How does a protein grip a surface where acidic side chains, greasy patches and loop backbone lie side by side? Each calls for a different chemical partner, within a limited space. That is the problem posed by this site on a DUF1871 family protein from Streptomyces globisporus, and the binder is a nanobody.

Target sequence: MRTGTGLTEKNLRRLLNEWDPIGVADDVPDEYDCMLAPLLGRLRRGADQAEIADFLRTELVEHFGLTPVPSQPEAMAGRLVALKAEDA

Starting nanobody: QVQLQESGGGLVQAGGSLRLSCAASGRTSNILSMGWFRQAPGTEREFVAAIVVEGGRTYYADSVKGRFTISIDKAKNTVYLQMNSLKPEDTAVYYCAARAMLEVFEKKEYWGQGTQVTVSS

All structures and binding effects here are model predictions, and experiments might show otherwise. Numbering runs sequentially along each chain, not by an antibody scheme. Substitutions are always in the nanobody, and each mutant is compared with the working design, the best so far.

## Mutant 1

Problem: What happens on changing Ser33 to Phe (CDR1) and Tyr59 to Glu (CDR2)?

Solution: The pair is predicted to be strongly damaging, with no reliable binding pose. Ser33 normally hydrogen-bonds to the backbone of target Gly23, which a Phe side chain cannot do. Tyr59 lies against target Val24 and Val28 and hydrogen-bonds to Glu31, an acid that would probably repel Glu. The starting design stays.

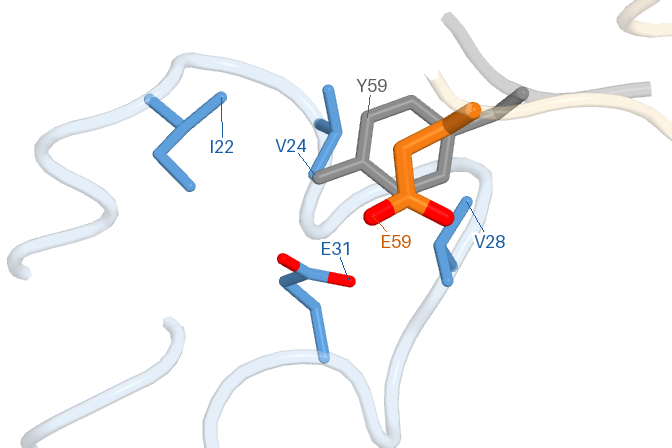
Tyr59 to Glu near target Val24, Val28 and Glu31, with the old side chain gray, the new one orange and target residues blue. Here and below, any dashes link polar atoms that lie close in one sampled model; the discussion ignores those that don't recur across predictions.

## Mutant 2

Problem: What about Tyr59 to Leu with Val104 to Ser (CDR3)?

Solution: Severe damage is predicted, again without a dependable pose. Leu lacks the ring and hydroxyl of Tyr, while Ser offers less surface than Val to target Ser71 and Gln72. Either loss could matter.

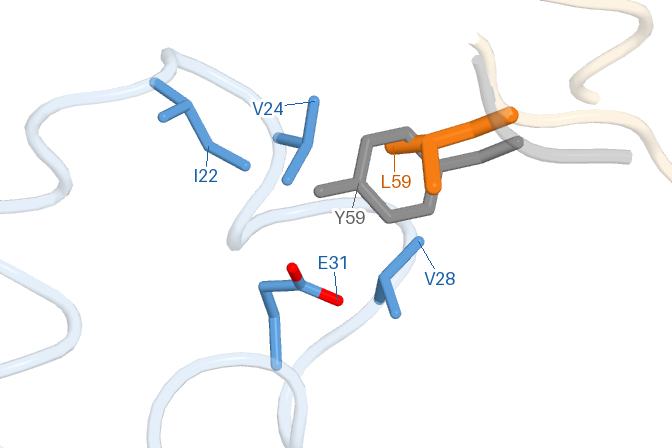
Tyr59 to Leu beside target Ile22, Val24, Val28 and Glu31.

## Mutant 3

Problem: How do Val52 to Gln and Glu54 to Tyr (both CDR2) fare with Val104 to His?

Solution: They are predicted to be highly damaging, and the pose is uncertain. Val52 normally meets target Ile22, and Glu54 meets target Leu66 and Thr67. All three replacements are larger, so crowding is plausible.

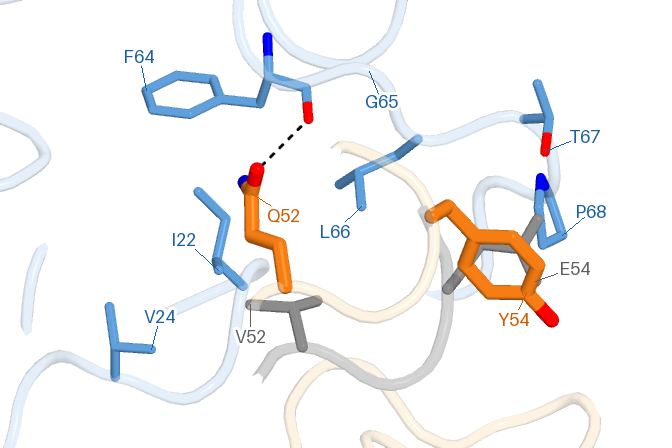
Val52 to Gln and Glu54 to Tyr near target Ile22, Leu66 and Thr67.

## Mutant 4

Problem: What follows from Leu32 to Thr (CDR1) and Arg57 to Lys (CDR2)?

Solution: This mutant is predicted to be very damaging. Arg57 forms a salt bridge with target Glu31, hydrogen-bonds to the His63 backbone and rests on Phe64. Lys only grazes them, suggesting that charge alone cannot replace the broad guanidinium group. Thr32 also gives up Leu's hold on target Ile22 and Gly23.

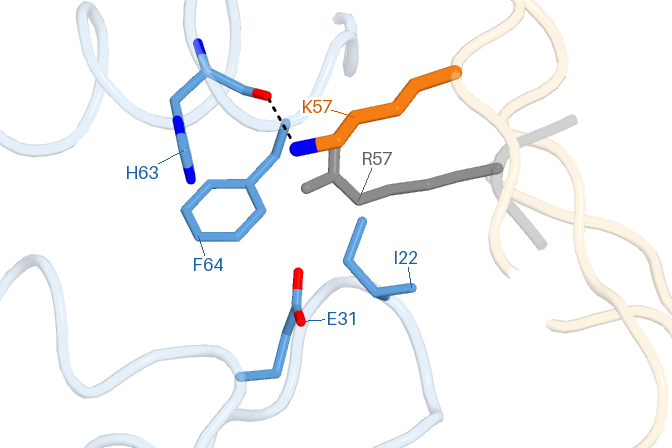
Arg57 to Lys beside target Glu31, His63 and Phe64.

## Mutant 5

Problem: What do Leu32 to Val, Glu54 to Gly and Tyr59 to Phe do?

Solution: The predicted effect is strongly damaging. Phe59 keeps Tyr's nonpolar contacts but cannot hydrogen-bond to target Glu31. Gly54 leaves target Leu66 and Thr67, and Val32 trades target Gly23 for Leu66. The blame cannot be divided.

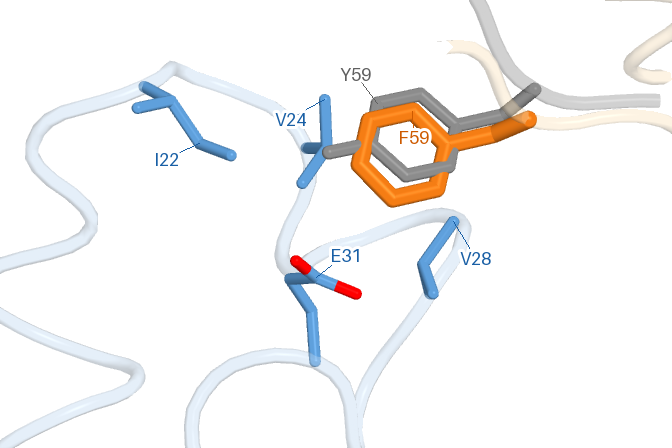
Tyr59 to Phe among target Ile22, Val24, Val28 and Glu31.

## Mutant 6

Problem: What is the effect of Glu54 to Pro and Tyr59 to His?

Solution: Together they are predicted to be severely damaging, leaving no credible pose. Pro may distort CDR2, and the shorter, more polar His may be a poor match for the target's valines.

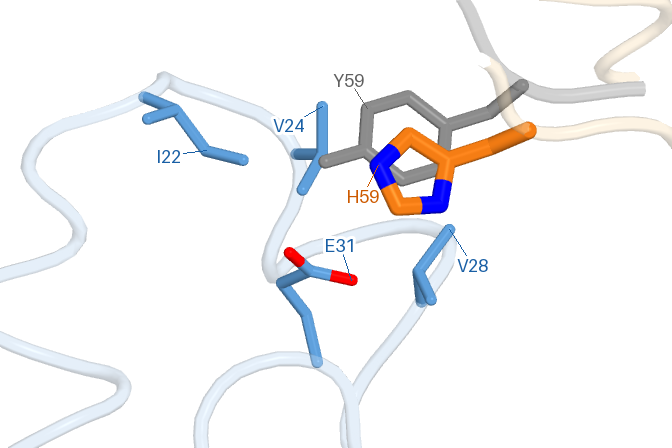
Tyr59 to His near target Val24, Val28 and Glu31.

## Mutant 7

Problem: Within CDR3, how do Arg99 to Lys, Ala100 to Val and Met101 to Arg perform?

Solution: The trio is predicted to be advantageous and becomes the working design. Arg101 keeps Met's contact with target Pro70 and adds hydrogen bonds to Ser71 and the Pro21 backbone. At position 99, the salt bridge moves from target Asp27 to Asp26, while nanobody framework residue Phe37 now meets that Asp27. Val100 has no lasting contact. The new bonds may help, but no substitution is tested alone.

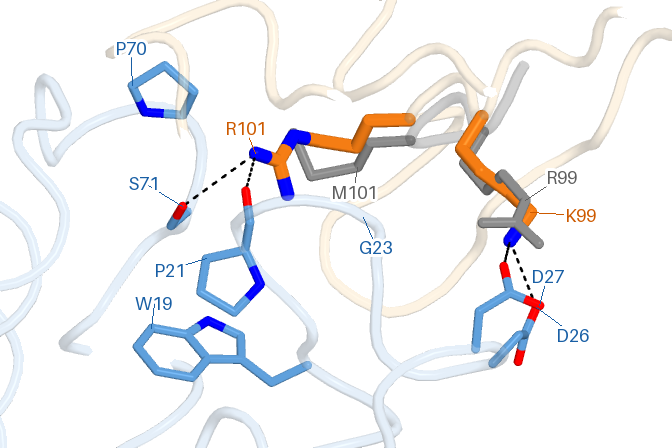
Arg99 to Lys and Met101 to Arg near target Pro21, Asp26, Asp27, Pro70 and Ser71.

## Mutant 8

Problem: What comes of Val52 to Met with Glu109 to Arg (CDR3)?

Solution: Heavy damage is predicted. Arg109 replaces a like-charge encounter with target Asp26 by a salt bridge to Asp27, and Met52 reaches target Leu66 as well as Ile22. These apparent gains do not explain the result, though Met may crowd nanobody Arg57, which loses contact with target Phe64.

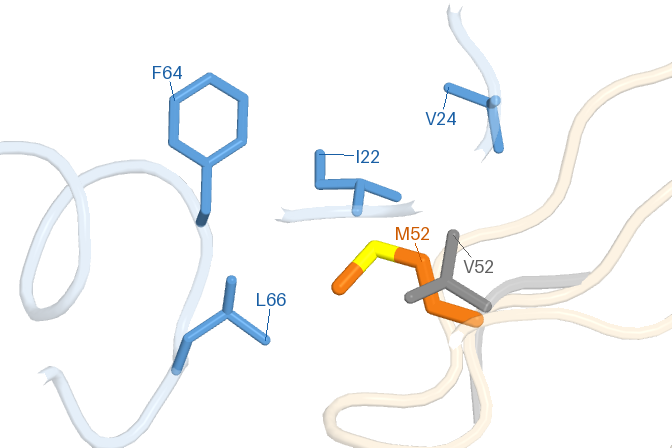
Val52 to Met near target Ile22, Phe64 and Leu66.

## Mutant 9

Problem: How does CDR3 respond to Arg101 to Trp and Val104 to Tyr?

Solution: These substitutions are predicted to be very damaging. Trp101 still meets target Pro70 but lacks Arg's hydrogen bonds. Tyr104 loses target Ser71 and only brushes Gln72, so the larger rings seem to fit poorly.

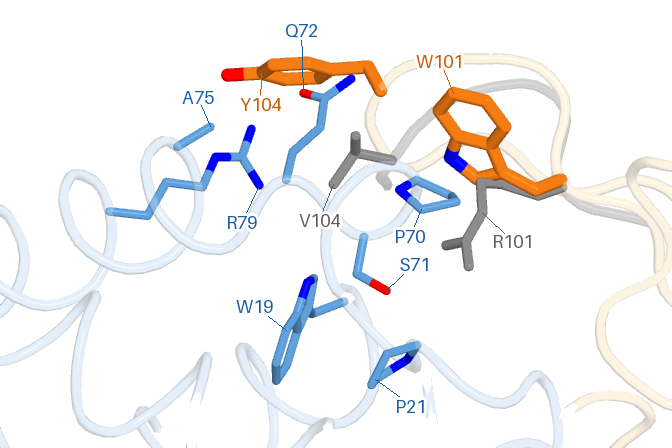
Arg101 to Trp and Val104 to Tyr near target Pro70, Ser71 and Gln72.

## Mutant 10

Problem: What results from Leu32 to Pro, Glu54 to Lys and Arg57 to Glu?

Solution: The set is predicted to be severely damaging, with no trustworthy pose. Glu57 would face target Glu31 with a like charge. Lys54 probably cannot reproduce the hydrogen bonds that Glu now makes to target Thr67, and Pro32 may reshape CDR1.

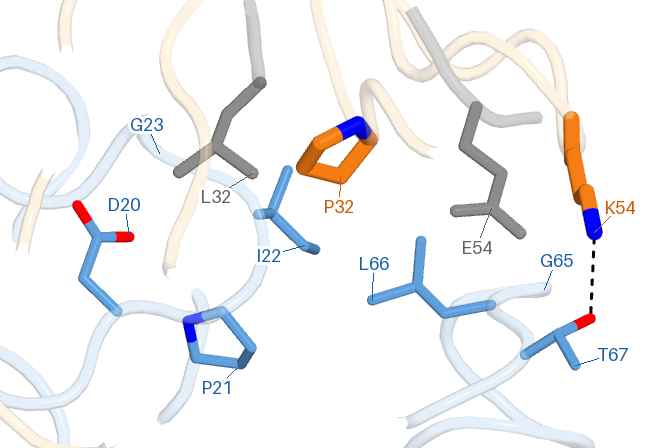
Leu32 to Pro and Glu54 to Lys near target Ile22, Gly23, Leu66 and Thr67.

## Mutant 11

Problem: How do Ser33 to Thr, Tyr59 to Phe and Lys99 to His fare?

Solution: The prediction is strongly damaging. Phe59 again lacks the hydrogen bond to target Glu31, and His99 loses the salt bridge to target Asp26. Thr33 bonds to the backbone of target Ile22 instead of Gly23. Similar shapes apparently do not guarantee similar polar contacts.

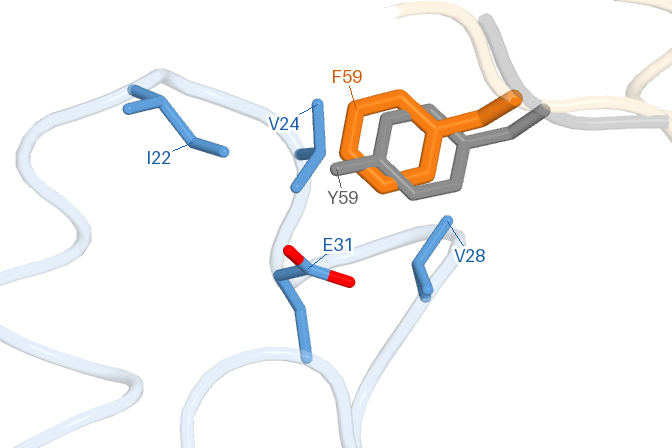
Tyr59 to Phe against target Val24, Val28 and Glu31.

## Mutant 12

Problem: What happens with Val52 to Ser and Glu109 to Ser?

Solution: This pair is predicted to be advantageous, and both are carried forward. The smaller Ser52 still touches target Ile22. Ser109 makes no steady contact but removes a negative charge near target Asp26, plausibly easing repulsion. The gain comes even though nanobody Arg101 loses its bond to the target Pro21 backbone.

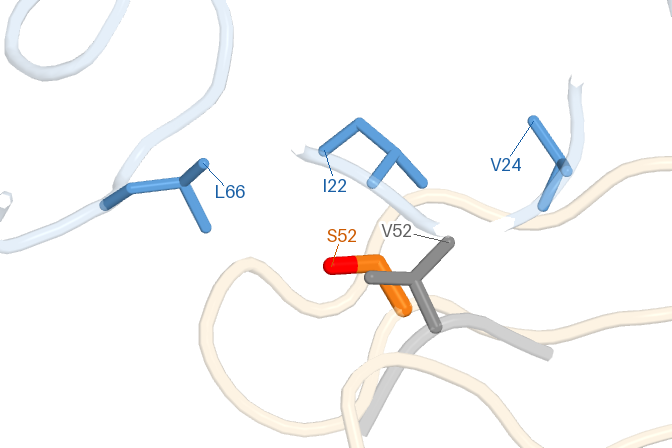
Val52 to Ser beside target Ile22, Val24 and Leu66.

## Mutant 13

Problem: What about Ser33 to Val with Gly55 to Leu (CDR2)?

Solution: They are predicted to be highly damaging. Val33 touches target Ile22, Gly23 and Val24 but forfeits Ser's hydrogen bond. Leu55 presses on target Phe64, Gly65 and Leu66, which Gly only skims. Nanobody Ser52 and Arg57 lose their nonpolar contacts, so the added bulk may displace its neighbours.

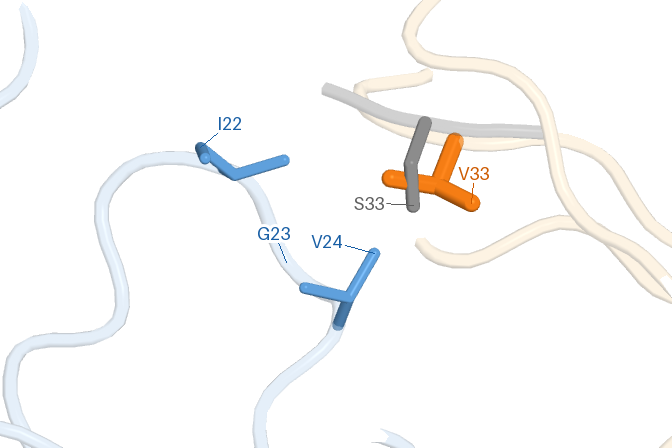
Ser33 to Val beside target Ile22, Gly23 and Val24.

## Mutant 14

Problem: What is the effect of Ser52 to Gly and Lys108 to Glu (CDR3)?

Solution: An advantageous change is predicted, giving a new working design. Gly52 has only a faint contact with target Ile22, and position 108 has no steady contact before or after. The contacts do not explain the gain.

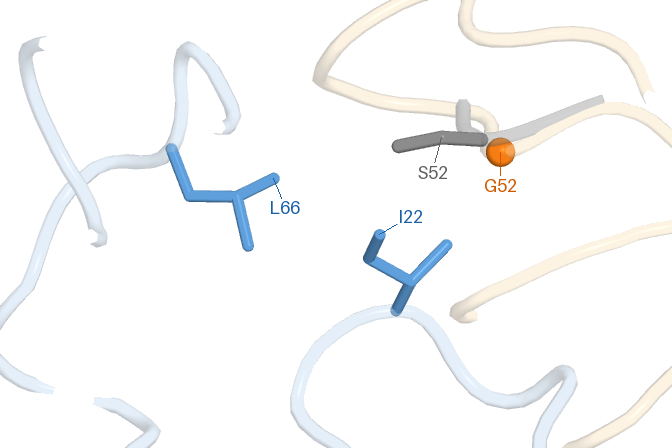
Ser52 to Gly near target Ile22 and Leu66.

## Mutant 15

Problem: What follows from Gly52 to Glu, Val104 to Ile and Phe105 to Tyr (CDR3)?

Solution: The combination is predicted to be severely damaging, and no pose is convincing. Phe105 normally nestles against target Trp19, Ala75, Met76 and Arg79, where a hydroxyl may not fit. Glu52 would put bulk and charge beside the greasy target Ile22, and Ile104 also needs more room.

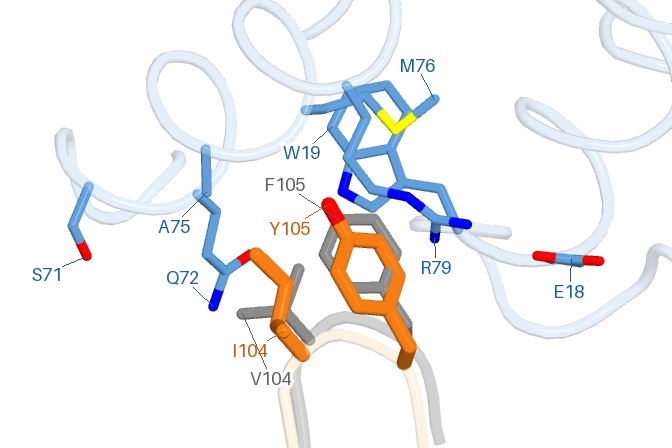
Val104 to Ile and Phe105 to Tyr near target Trp19, Gln72, Ala75, Met76 and Arg79.

## Mutant 16

Problem: How do Lys99 to Tyr and Val104 to Gln perform?

Solution: Both together are predicted to be very damaging. Tyr99 hydrogen-bonds to target Asp27 but gives up the Asp26 salt bridge. Gln104 makes only glancing contacts in place of Val's fit against target Ser71 and Gln72. Nanobody Arg101 also leaves target Pro70 and Ser71, suggesting that CDR3 shifts.

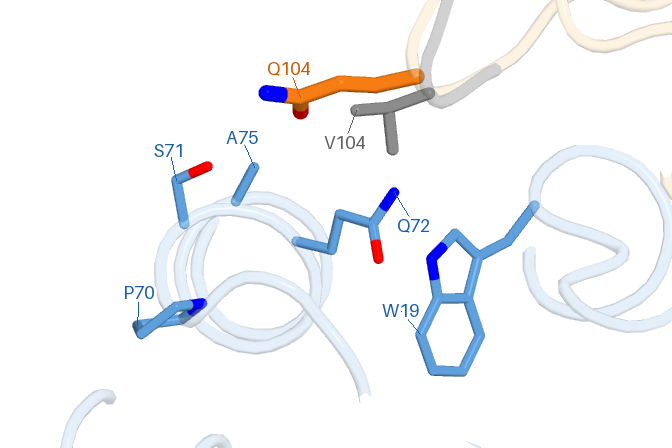
Val104 to Gln near target Trp19, Ser71, Gln72 and Ala75.

## Mutant 17

Problem: What do Ser33 to Glu and Gly52 to Lys do?

Solution: A strongly damaging effect is predicted, with no reliable pose. Both put long, charged side chains beside target Ile22 and Gly23, where there is probably little room for them.

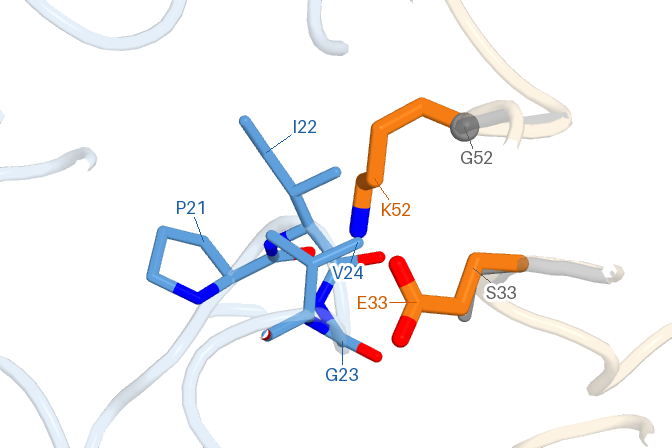
Ser33 to Glu and Gly52 to Lys near target Ile22 and Gly23, with the mutant overlaid on the working design's pose.

## Mutant 18

Problem: What comes of Arg57 to Asn, Tyr59 to Leu and Lys107 to Arg (CDR3)?

Solution: This mutant is predicted to be highly damaging. Arg107 keeps Lys's hydrogen bonds to the backbone of target Glu18 and Trp19, adding one to Asn17 and a salt bridge to Asp20. However, Asn57 and Leu59 both abandon their polar bonds to target Glu31, which probably outweighs those gains.

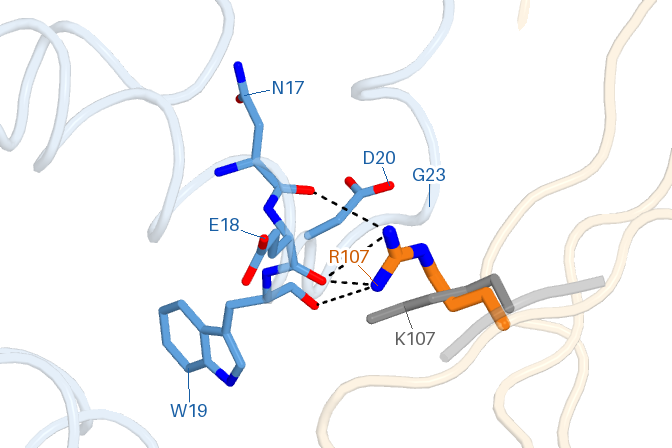
Lys107 to Arg beside target Asn17, Glu18, Trp19 and Asp20.

## The final design

Mutant 14 is the best overall. It carries Val52 to Gly, Arg99 to Lys, Ala100 to Val, Met101 to Arg, Lys108 to Glu and Glu109 to Ser. Together these are predicted to be strongly advantageous over the start, with a confidently modelled interface.

Final sequence: QVQLQESGGGLVQAGGSLRLSCAASGRTSNILSMGWFRQAPGTEREFVAAIGVEGGRTYYADSVKGRFTISIDKAKNTVYLQMNSLKPEDTAVYYCAAKVRLEVFEKESYWGQGTQVTVSS

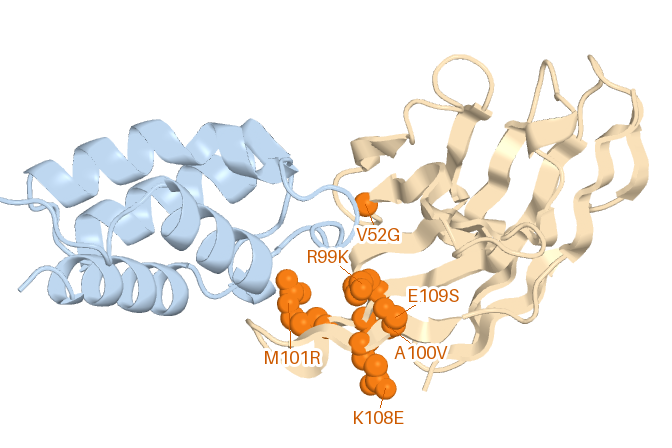
The final complex, with the target pale blue, the nanobody pale orange and side chains that differ from the start as orange spheres.

## What this target wants

Every mutant combines substitutions, so preferences at single positions are inferences. The predictions favor meeting the target's acids with specific partners: Arg57 and the Tyr59 hydroxyl for target Glu31, and Lys99 for target Asp26, with neutral Ser at nearby position 109. They also favor hydrogen bonds from Ser33 to target Gly23, Glu54 to target Thr67, Arg101 to target Ser71, and Lys107 to the target backbone at Glu18 and Trp19.

The favored nonpolar contacts are Leu32 and the Tyr59 ring at the target loop around Ile22, compact Val104 by target Ser71 and Gln72, and Phe105 against target Trp19 and Met76. Framework residues Phe37 and Phe47 rest on target Asp27.

Positions 33, 52 and 55 appear best kept small. The predictions argue against adding bulk there or at 104, placing acids opposite target Glu31, and giving up the polar bonds of Ser33, Arg57 or Tyr59 for extra contact elsewhere.